# Mutating a minibinder against a Pseudomonas DUF7683 protein

The starting design is a helical minibinder of 70 residues: SDGDVAARQADIEARLDAVERNGITREALLAIYFLQSRLWKDIRRDPGVSEENRERFKRLSLQLNDLWAQ

Its target is a DUF7683 domain-containing protein from Pseudomonas, possibly just one domain of it: MNHIIFAFDKETEALGFEVHIPAMKIEELRIIMGWKDPEDEIYGYDLDAFQIEKLQLMLKNDFYDPQYLFQVVGHSD

Structure prediction before any mutation:
Amino acid sequence: MNHIIFAFDKETEALGFEVHIPAMKIEELRIIMGWKDPEDEIYGYDLDAFQIEKLQLMLKNDFYDPQYLFQVVGHSD
Amino acid sequence: SDGDVAARQADIEARLDAVERNGITREALLAIYFLQSRLWKDIRRDPGVSEENRERFKRLSLQLNDLWAQ
């Protein structure tokens, strides 16, 4: 299971950009998201401010912009 | 409400069917991911959503992920 952050424009609902999550970060991602079961990982999640802050620290990437709604989604290769 | 969830699931399912009929595009799948994540937030917050609709949501979510992988 791979994960990606989508930044959707709040006005248009179209994708503005993506932030890739390295597969090696999966355990830290699980902690940030509070995922307890593999089934939790198949859905997409709107990110709150706390989760965004933690993800920025994990990725060393200040991607936050209030113009966008951020979601993390899981997908198969 | 369970009825609101069912209506939103039907919209997502219609969009998934259209992608399967008309061809996969990145933009179409991204629009569906946006709707799926928004709906999942509401399903998680609402204990009144039926088990039937929770299973339906799991099925459409797996379908979406399979299409993305193609």

All structures and binding effects described here come from computation rather than measurement.

The binder's second helix lays L30, Y33 and F34 across a largely hydrophobic target patch that includes F6, F8, L15 and V73. Further along, it meets target Q71 and the loop from Y43 to D46. The third helix runs from target E39, I42 and Y43 to H75 and S76. Each variant is built on the baseline, the best design so far, and compared with it.

## S to Y at position 37, R to K at position 38

Binder S37 hydrogen-bonds to target Q71, and R38 forms a salt bridge with target D46. Which way, if any, do these mutations move predicted binding?

Sharply downward. Y37 touches Q71 without that hydrogen bond, and K38 finds no lasting partner. Either loss could be responsible.

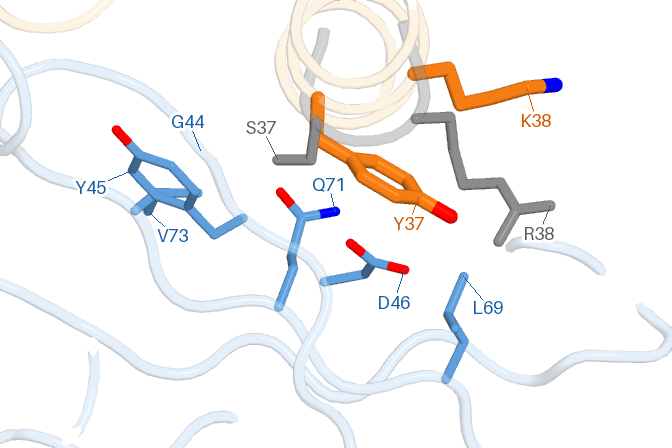
S to Y at position 37 and R to K at position 38, with old side chains gray, new ones orange and target residues, including D46 and Q71, blue. Each close-up shows one of several predicted models, with close polar atoms joined by dashes; only those that persist from model to model count as bonds in the text.

## K to Q at position 41, A to S at position 69

Binder K41 rests on target D46, and A69 on target S76. How would you expect affinity to shift?

In neither direction, by prediction, so the baseline stays. Q41 touches target Y45 and D46 and hydrogen-bonds to the G44 backbone, while S69 only grazes the target. Both positions may tolerate modest polar substitutions.

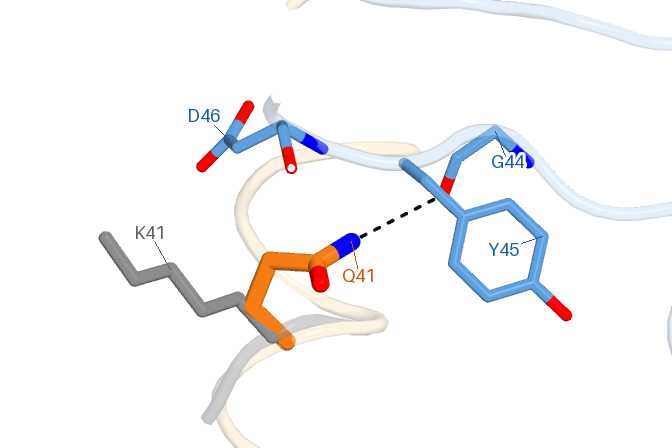
K to Q at position 41, beside target G44, Y45 and D46.

## Y to L at position 33

Binder Y33 lies against target F6 and V73. Does leucine reduce predicted affinity?

No, it raises it, and L33 enters the baseline. Leucine keeps both partners, while binder L30 gains contact with target F8, and binder K58 with target I42. A smaller, wholly nonpolar side chain may let the helices settle better, although binder W68 and A69 each lose a contact.

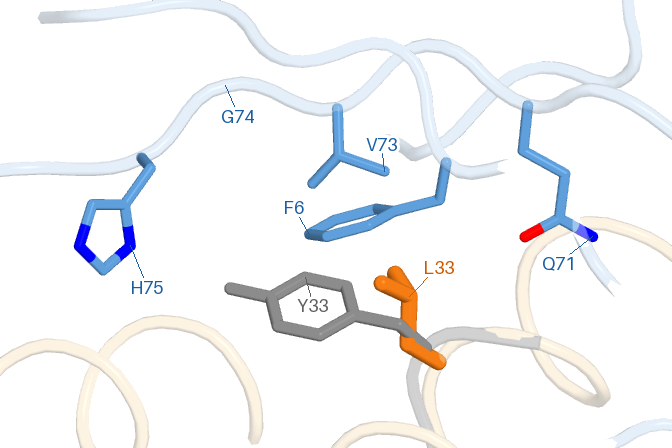
Y to L at position 33, near target F6 and V73.

## F to L at position 57

In the third helix, binder F57 leans on target Y43. Is modelled binding tighter or looser with leucine?

Much looser. L57 still reaches Y43, but probably replaces the broad aromatic surface poorly. Binder R38 also loses its hold on target D46 and L69.

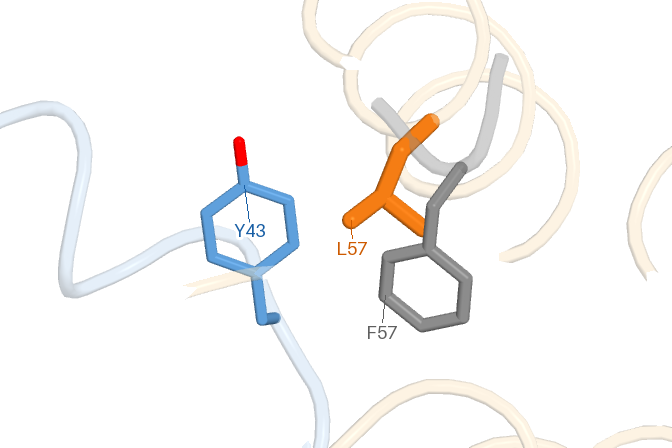
F to L at position 57, beside target Y43.

## S to H at position 37, K to L at position 58

Binder S37 sits against target G44 and Q71, while K58 pairs with target E39 and touches I42. True or false: this variant is predicted to bind less tightly?

True, by a wide margin. No reliable bound arrangement emerges, so contacts cannot explain it. Crowding at 37 and the missing charge at 58 are both plausible causes.

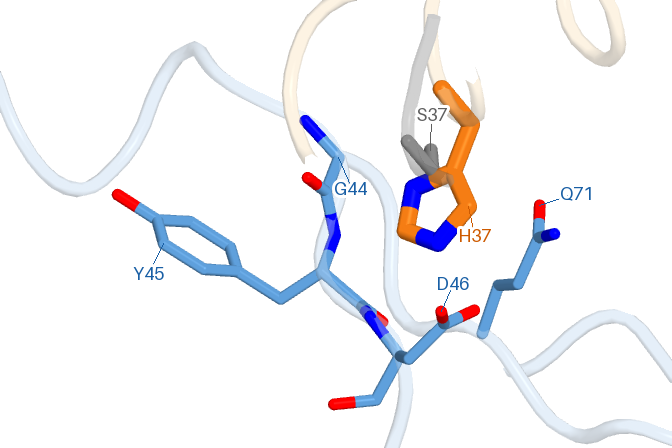
S to H at position 37, near target G44 and Q71.

## L to R at position 62

Binder L62 makes a hydrophobic contact with target I42. Should we expect arginine to leave binding intact?

No, the prediction is much worse. R62 forms a salt bridge with target E39, but both it and binder K58 lose contact with I42. The extra charge pair apparently cannot make up for that packing.

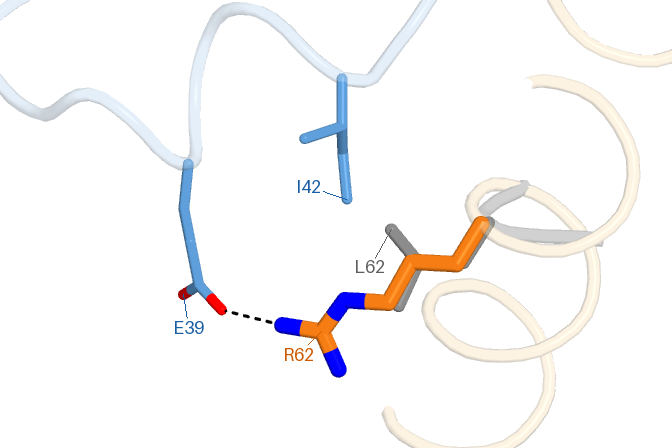
L to R at position 62, with target E39 and I42.

## L to A at position 30, K to E at position 41

Binder L30 covers target F6, F8 and L15, and K41 adjoins target D46. Where does this pair take computed binding?

Steeply downward. A30 no longer reaches F6. E41 hydrogen-bonds to the D46 backbone but brings two negative charges together. Thinner packing and repulsion may both contribute.

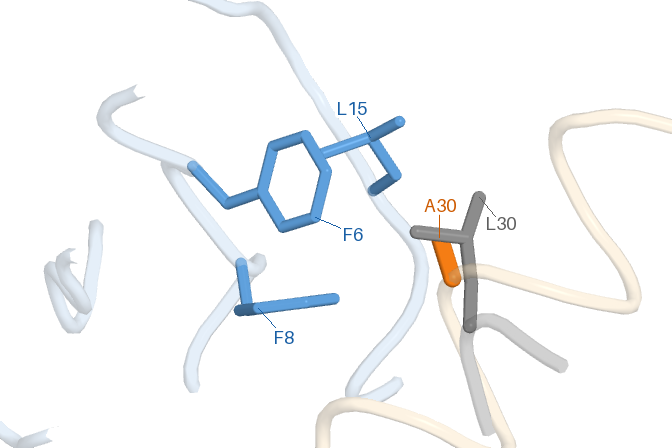
L to A at position 30, among target F6, F8 and L15.

## N to Q at position 65

Binder N65 hydrogen-bonds to the backbone of target I42. Which way does a longer amide shift affinity?

Downward, according to the prediction. Q65 keeps that bond and adds one to the target's G74 backbone, but binder K58 loses contact with I42. The extra length may disturb the nearby fit.

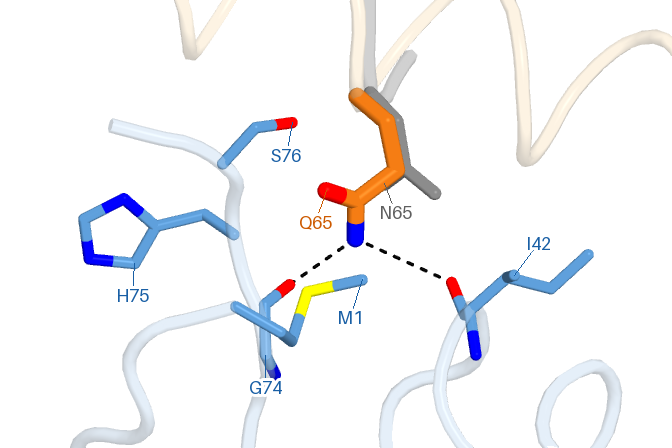
N to Q at position 65, near target I42 and G74.

## L to I at position 30, R to F at position 38

Binder L30 sits on target F6, F8 and L15, while R38 engages target D46 and L69. Do these mutations lower expected affinity?

Yes, greatly. I30 keeps its partners, but F38 touches D46 with no charge to offer, and binder F34 loses its backbone hydrogen bond with target Q71. These polar losses may matter, though isoleucine's shape could too.

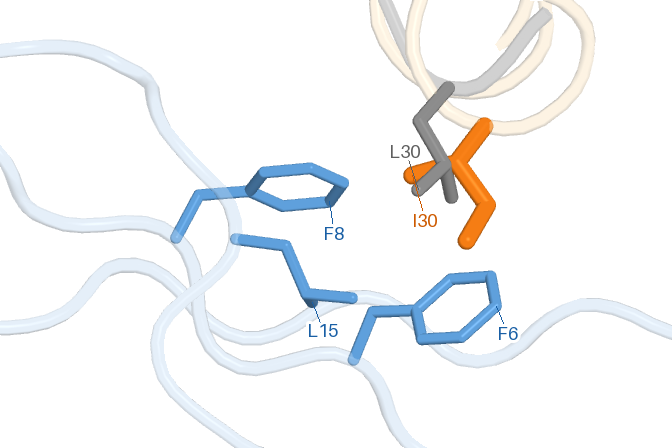
L to I at position 30, with target F6, F8 and L15.

## S to Q at position 37, R to I at position 38

Binder S37 and R38 make polar links to target Q71 and D46, respectively. Tighter or looser once both are replaced?

Far looser, by prediction. The binder's placement is too uncertain to read contacts from, but added bulk at 37 and lost charge at 38 are reasonable suspects.

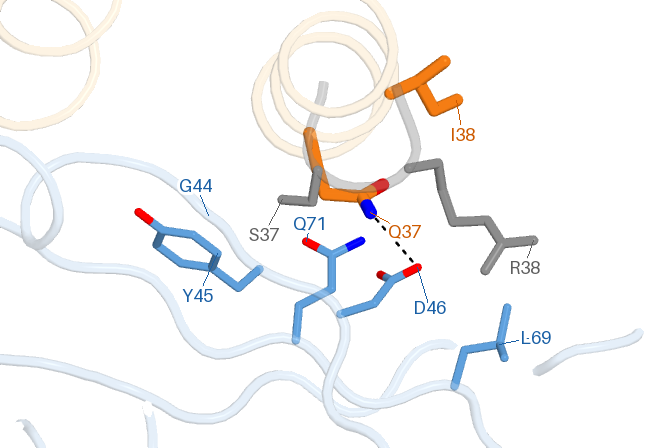
S to Q at position 37 and R to I at position 38, near target D46 and Q71.

## R to W at position 44, N to Q at position 65

Binder R44 lies along target Y45, and N65 bonds to the target's I42 backbone. True or false: this pair weakens modelled binding?

True, and severely, with no dependable structure to show why. Q65 alone costs less, which suggests that the bulky tryptophan adds to the harm.

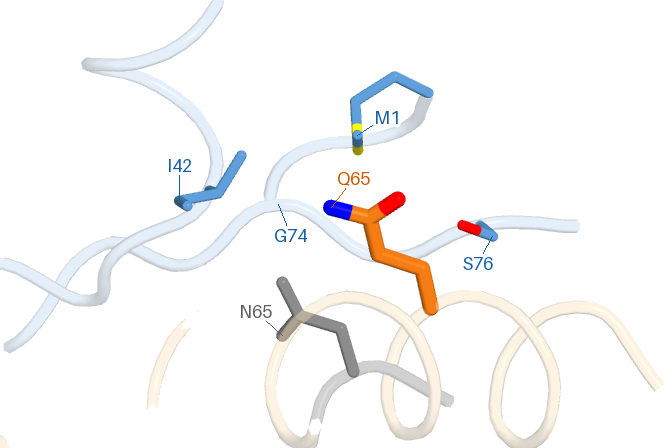
N to Q at position 65, overlaid on the earlier design's pose, near target I42 and G74.

## K to M at position 41, R to Y at position 44

Binder K41 touches target D46, and R44 touches target Y45. Is binding expected to hold or change?

To change, much for the worse. M41 contacts both target residues, but Y44 makes no stable contact. Removing two positive charges near acidic D46 may be part of the cost.

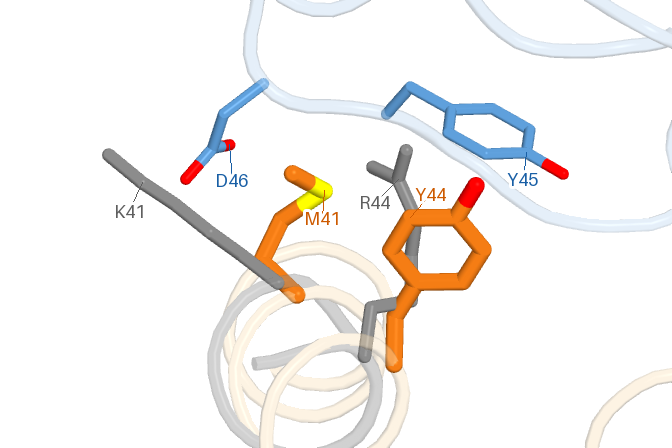
K to M at position 41 and R to Y at position 44, beside target Y45 and D46.

## K to H at position 41, N to M at position 65

Binder K41 meets target D46, and N65 holds the target's I42 backbone. In what direction, if any, does predicted binding move?

Downward. H41 stays against D46, while M65 touches target M1 and I42 without the hydrogen bond. That loss may contribute, as may reduced packing by binder L30, L33 and K58.

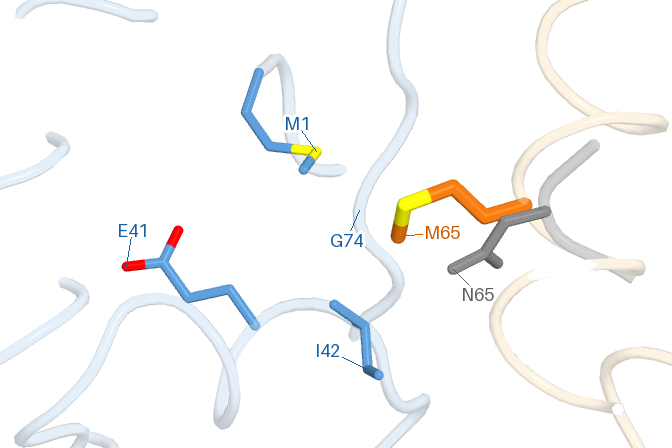
N to M at position 65, near target M1 and I42.

## R to Y at position 38, R to E at position 44

Binder R38 pairs with target D46 and touches L69, while R44 rests on target Y45. What is your forecast for affinity?

A large drop is predicted. Both new side chains merely brush those partners. Binder K41 takes up a salt bridge with D46, seemingly too little to replace the arginines.

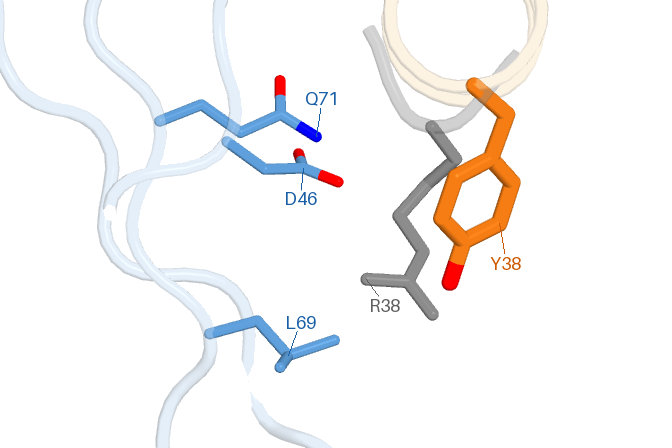
R to Y at position 38, near target D46 and L69.

## S to I at position 37

Binder S37 nestles against target G44 and bonds to Q71. Does isoleucine reduce computed affinity?

Yes, greatly. I37 touches target G44, Y45 and Q71 but cannot make serine's hydrogen bond, and binder F34 loses its links to target F8, E13 and Q71. This single mutation suggests that the site needs something small and polar.

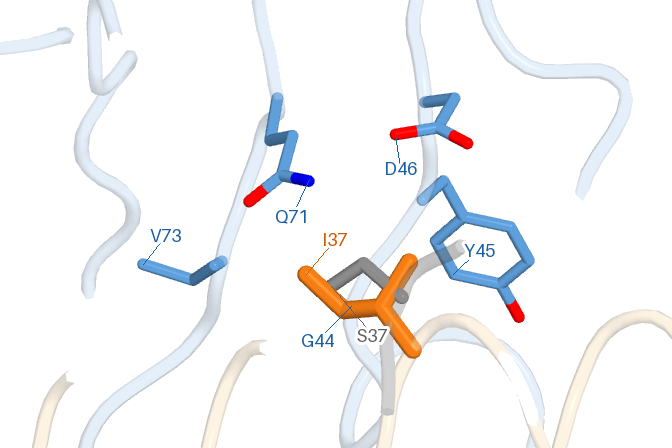
S to I at position 37, among target G44, Y45 and Q71.

## F to Y at position 34, L to Y at position 64

Binder F34 lies on target F8 and E13, while L64, in the third helix, has no regular partner. Is predicted binding tighter or looser with two tyrosines?

Tighter, and both join the baseline. Y34 keeps the ring's contacts and adds a hydrogen bond to E13. Y64 reaches target H75, resting against it and hydrogen-bonding to it. Either or both could supply the gain.

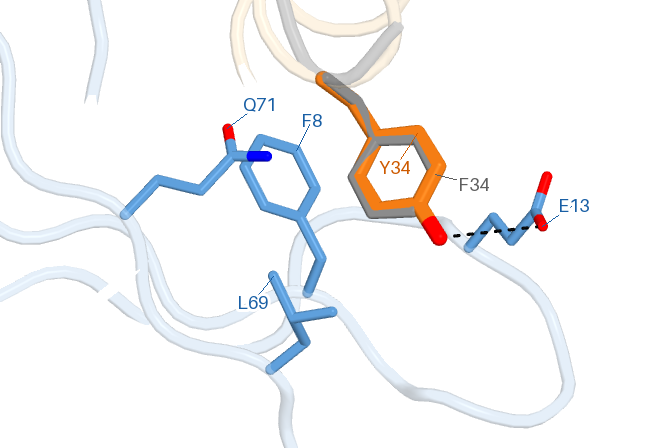
F to Y at position 34, beside target F8 and E13.

## Y to T at position 34

Binder Y34 covers target F8, bonds to E13 and shares a backbone hydrogen bond with Q71. True or false: threonine loosens modelled binding?

True, drastically. T34 scarcely reaches F8, and binder R38 loses target D46 and L69. The ring probably helps seat this whole stretch of helix.

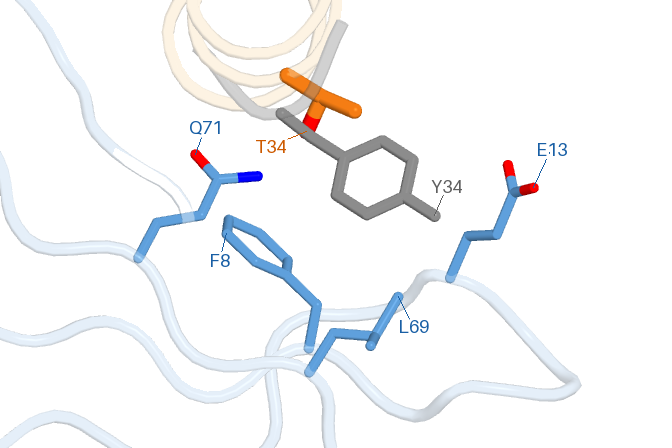
Y to T at position 34, with target F8, E13 and Q71.

## Y to W at position 34, K to R at position 58

Binder Y34 engages target F8 and E13, and K58 engages target E39 and I42. Should we expect binding to stay as it is?

No, it is predicted to weaken. W34 adds contact with target L69 but lacks the hydrogen bonds to E13 and Q71. R58 keeps the salt bridge but loses lysine's packing. Either larger side chain may fit less well.

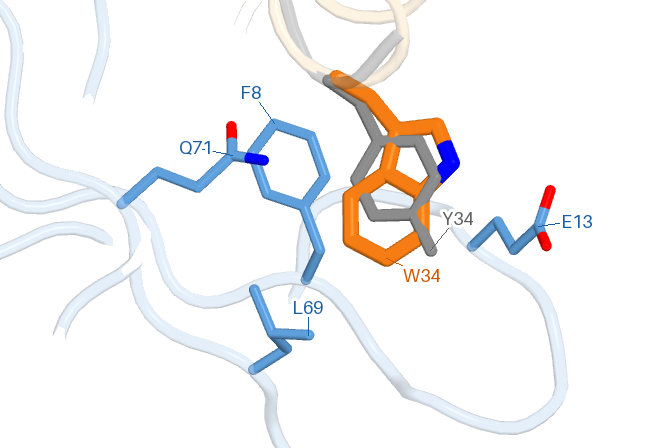
Y to W at position 34, near target F8, E13 and L69.

## R to Q at position 45, S to A at position 61

Binder R45 makes no consistent contact, and S61 touches target Y43. Which way, if any, does computed binding go?

It stays about level, and neither mutation is kept. Q45 remains unengaged and A61 still touches Y43, so the serine hydroxyl appears dispensable.

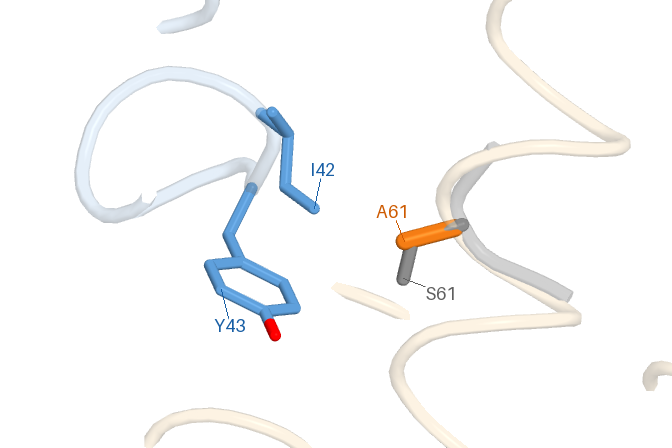
S to A at position 61, beside target I42 and Y43.

## What does this target want from a binder?

The best design carries Y to L at position 33, F to Y at position 34 and L to Y at position 64: SDGDVAARQADIEARLDAVERNGITREALLAILYLQSRLWKDIRRDPGVSEENRERFKRLSLQYNDLWAQ

It is predicted to bind far better than the starting design, with a confidently modelled interface.

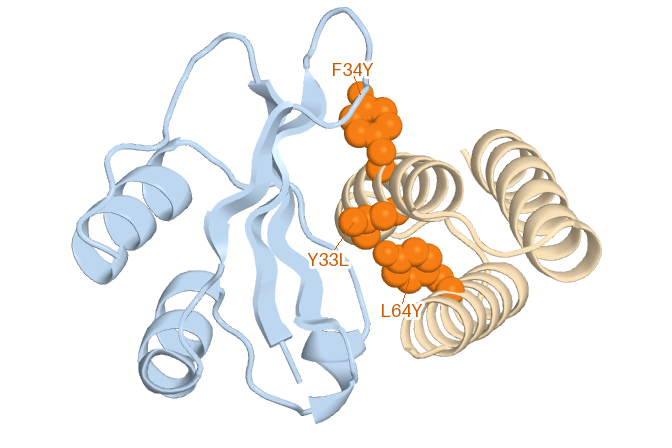
The final complex, with the target pale blue, the binder pale orange and side chains that differ from the start as orange spheres.

On the binder's second helix, the predictions favor leucines at 30 and 33 over the hydrophobic patch around target F6, and tyrosine at 34 against target F8 and E13. They favor a small serine at 37 for target Q71, since every variant with something larger there fares much worse. Arginines at 38 and 44 seem to suit target D46 and Y45, though neither is mutated alone.

On the third helix, they favor an aromatic ring at 57 for target Y43, leucine at 62 for target I42, and a short asparagine at 65 for that residue's backbone. Lysine at 58 by target E39 and tyrosine at 64 by target H75 have support only from paired mutations. Binder positions 45, 61 and 69 appear to tolerate mild changes, and 41 accepts glutamine.

The predictions argue against crowding position 37, removing the ring at 34, placing negative charge near target D46, or giving up packing on target I42 for an extra polar bond.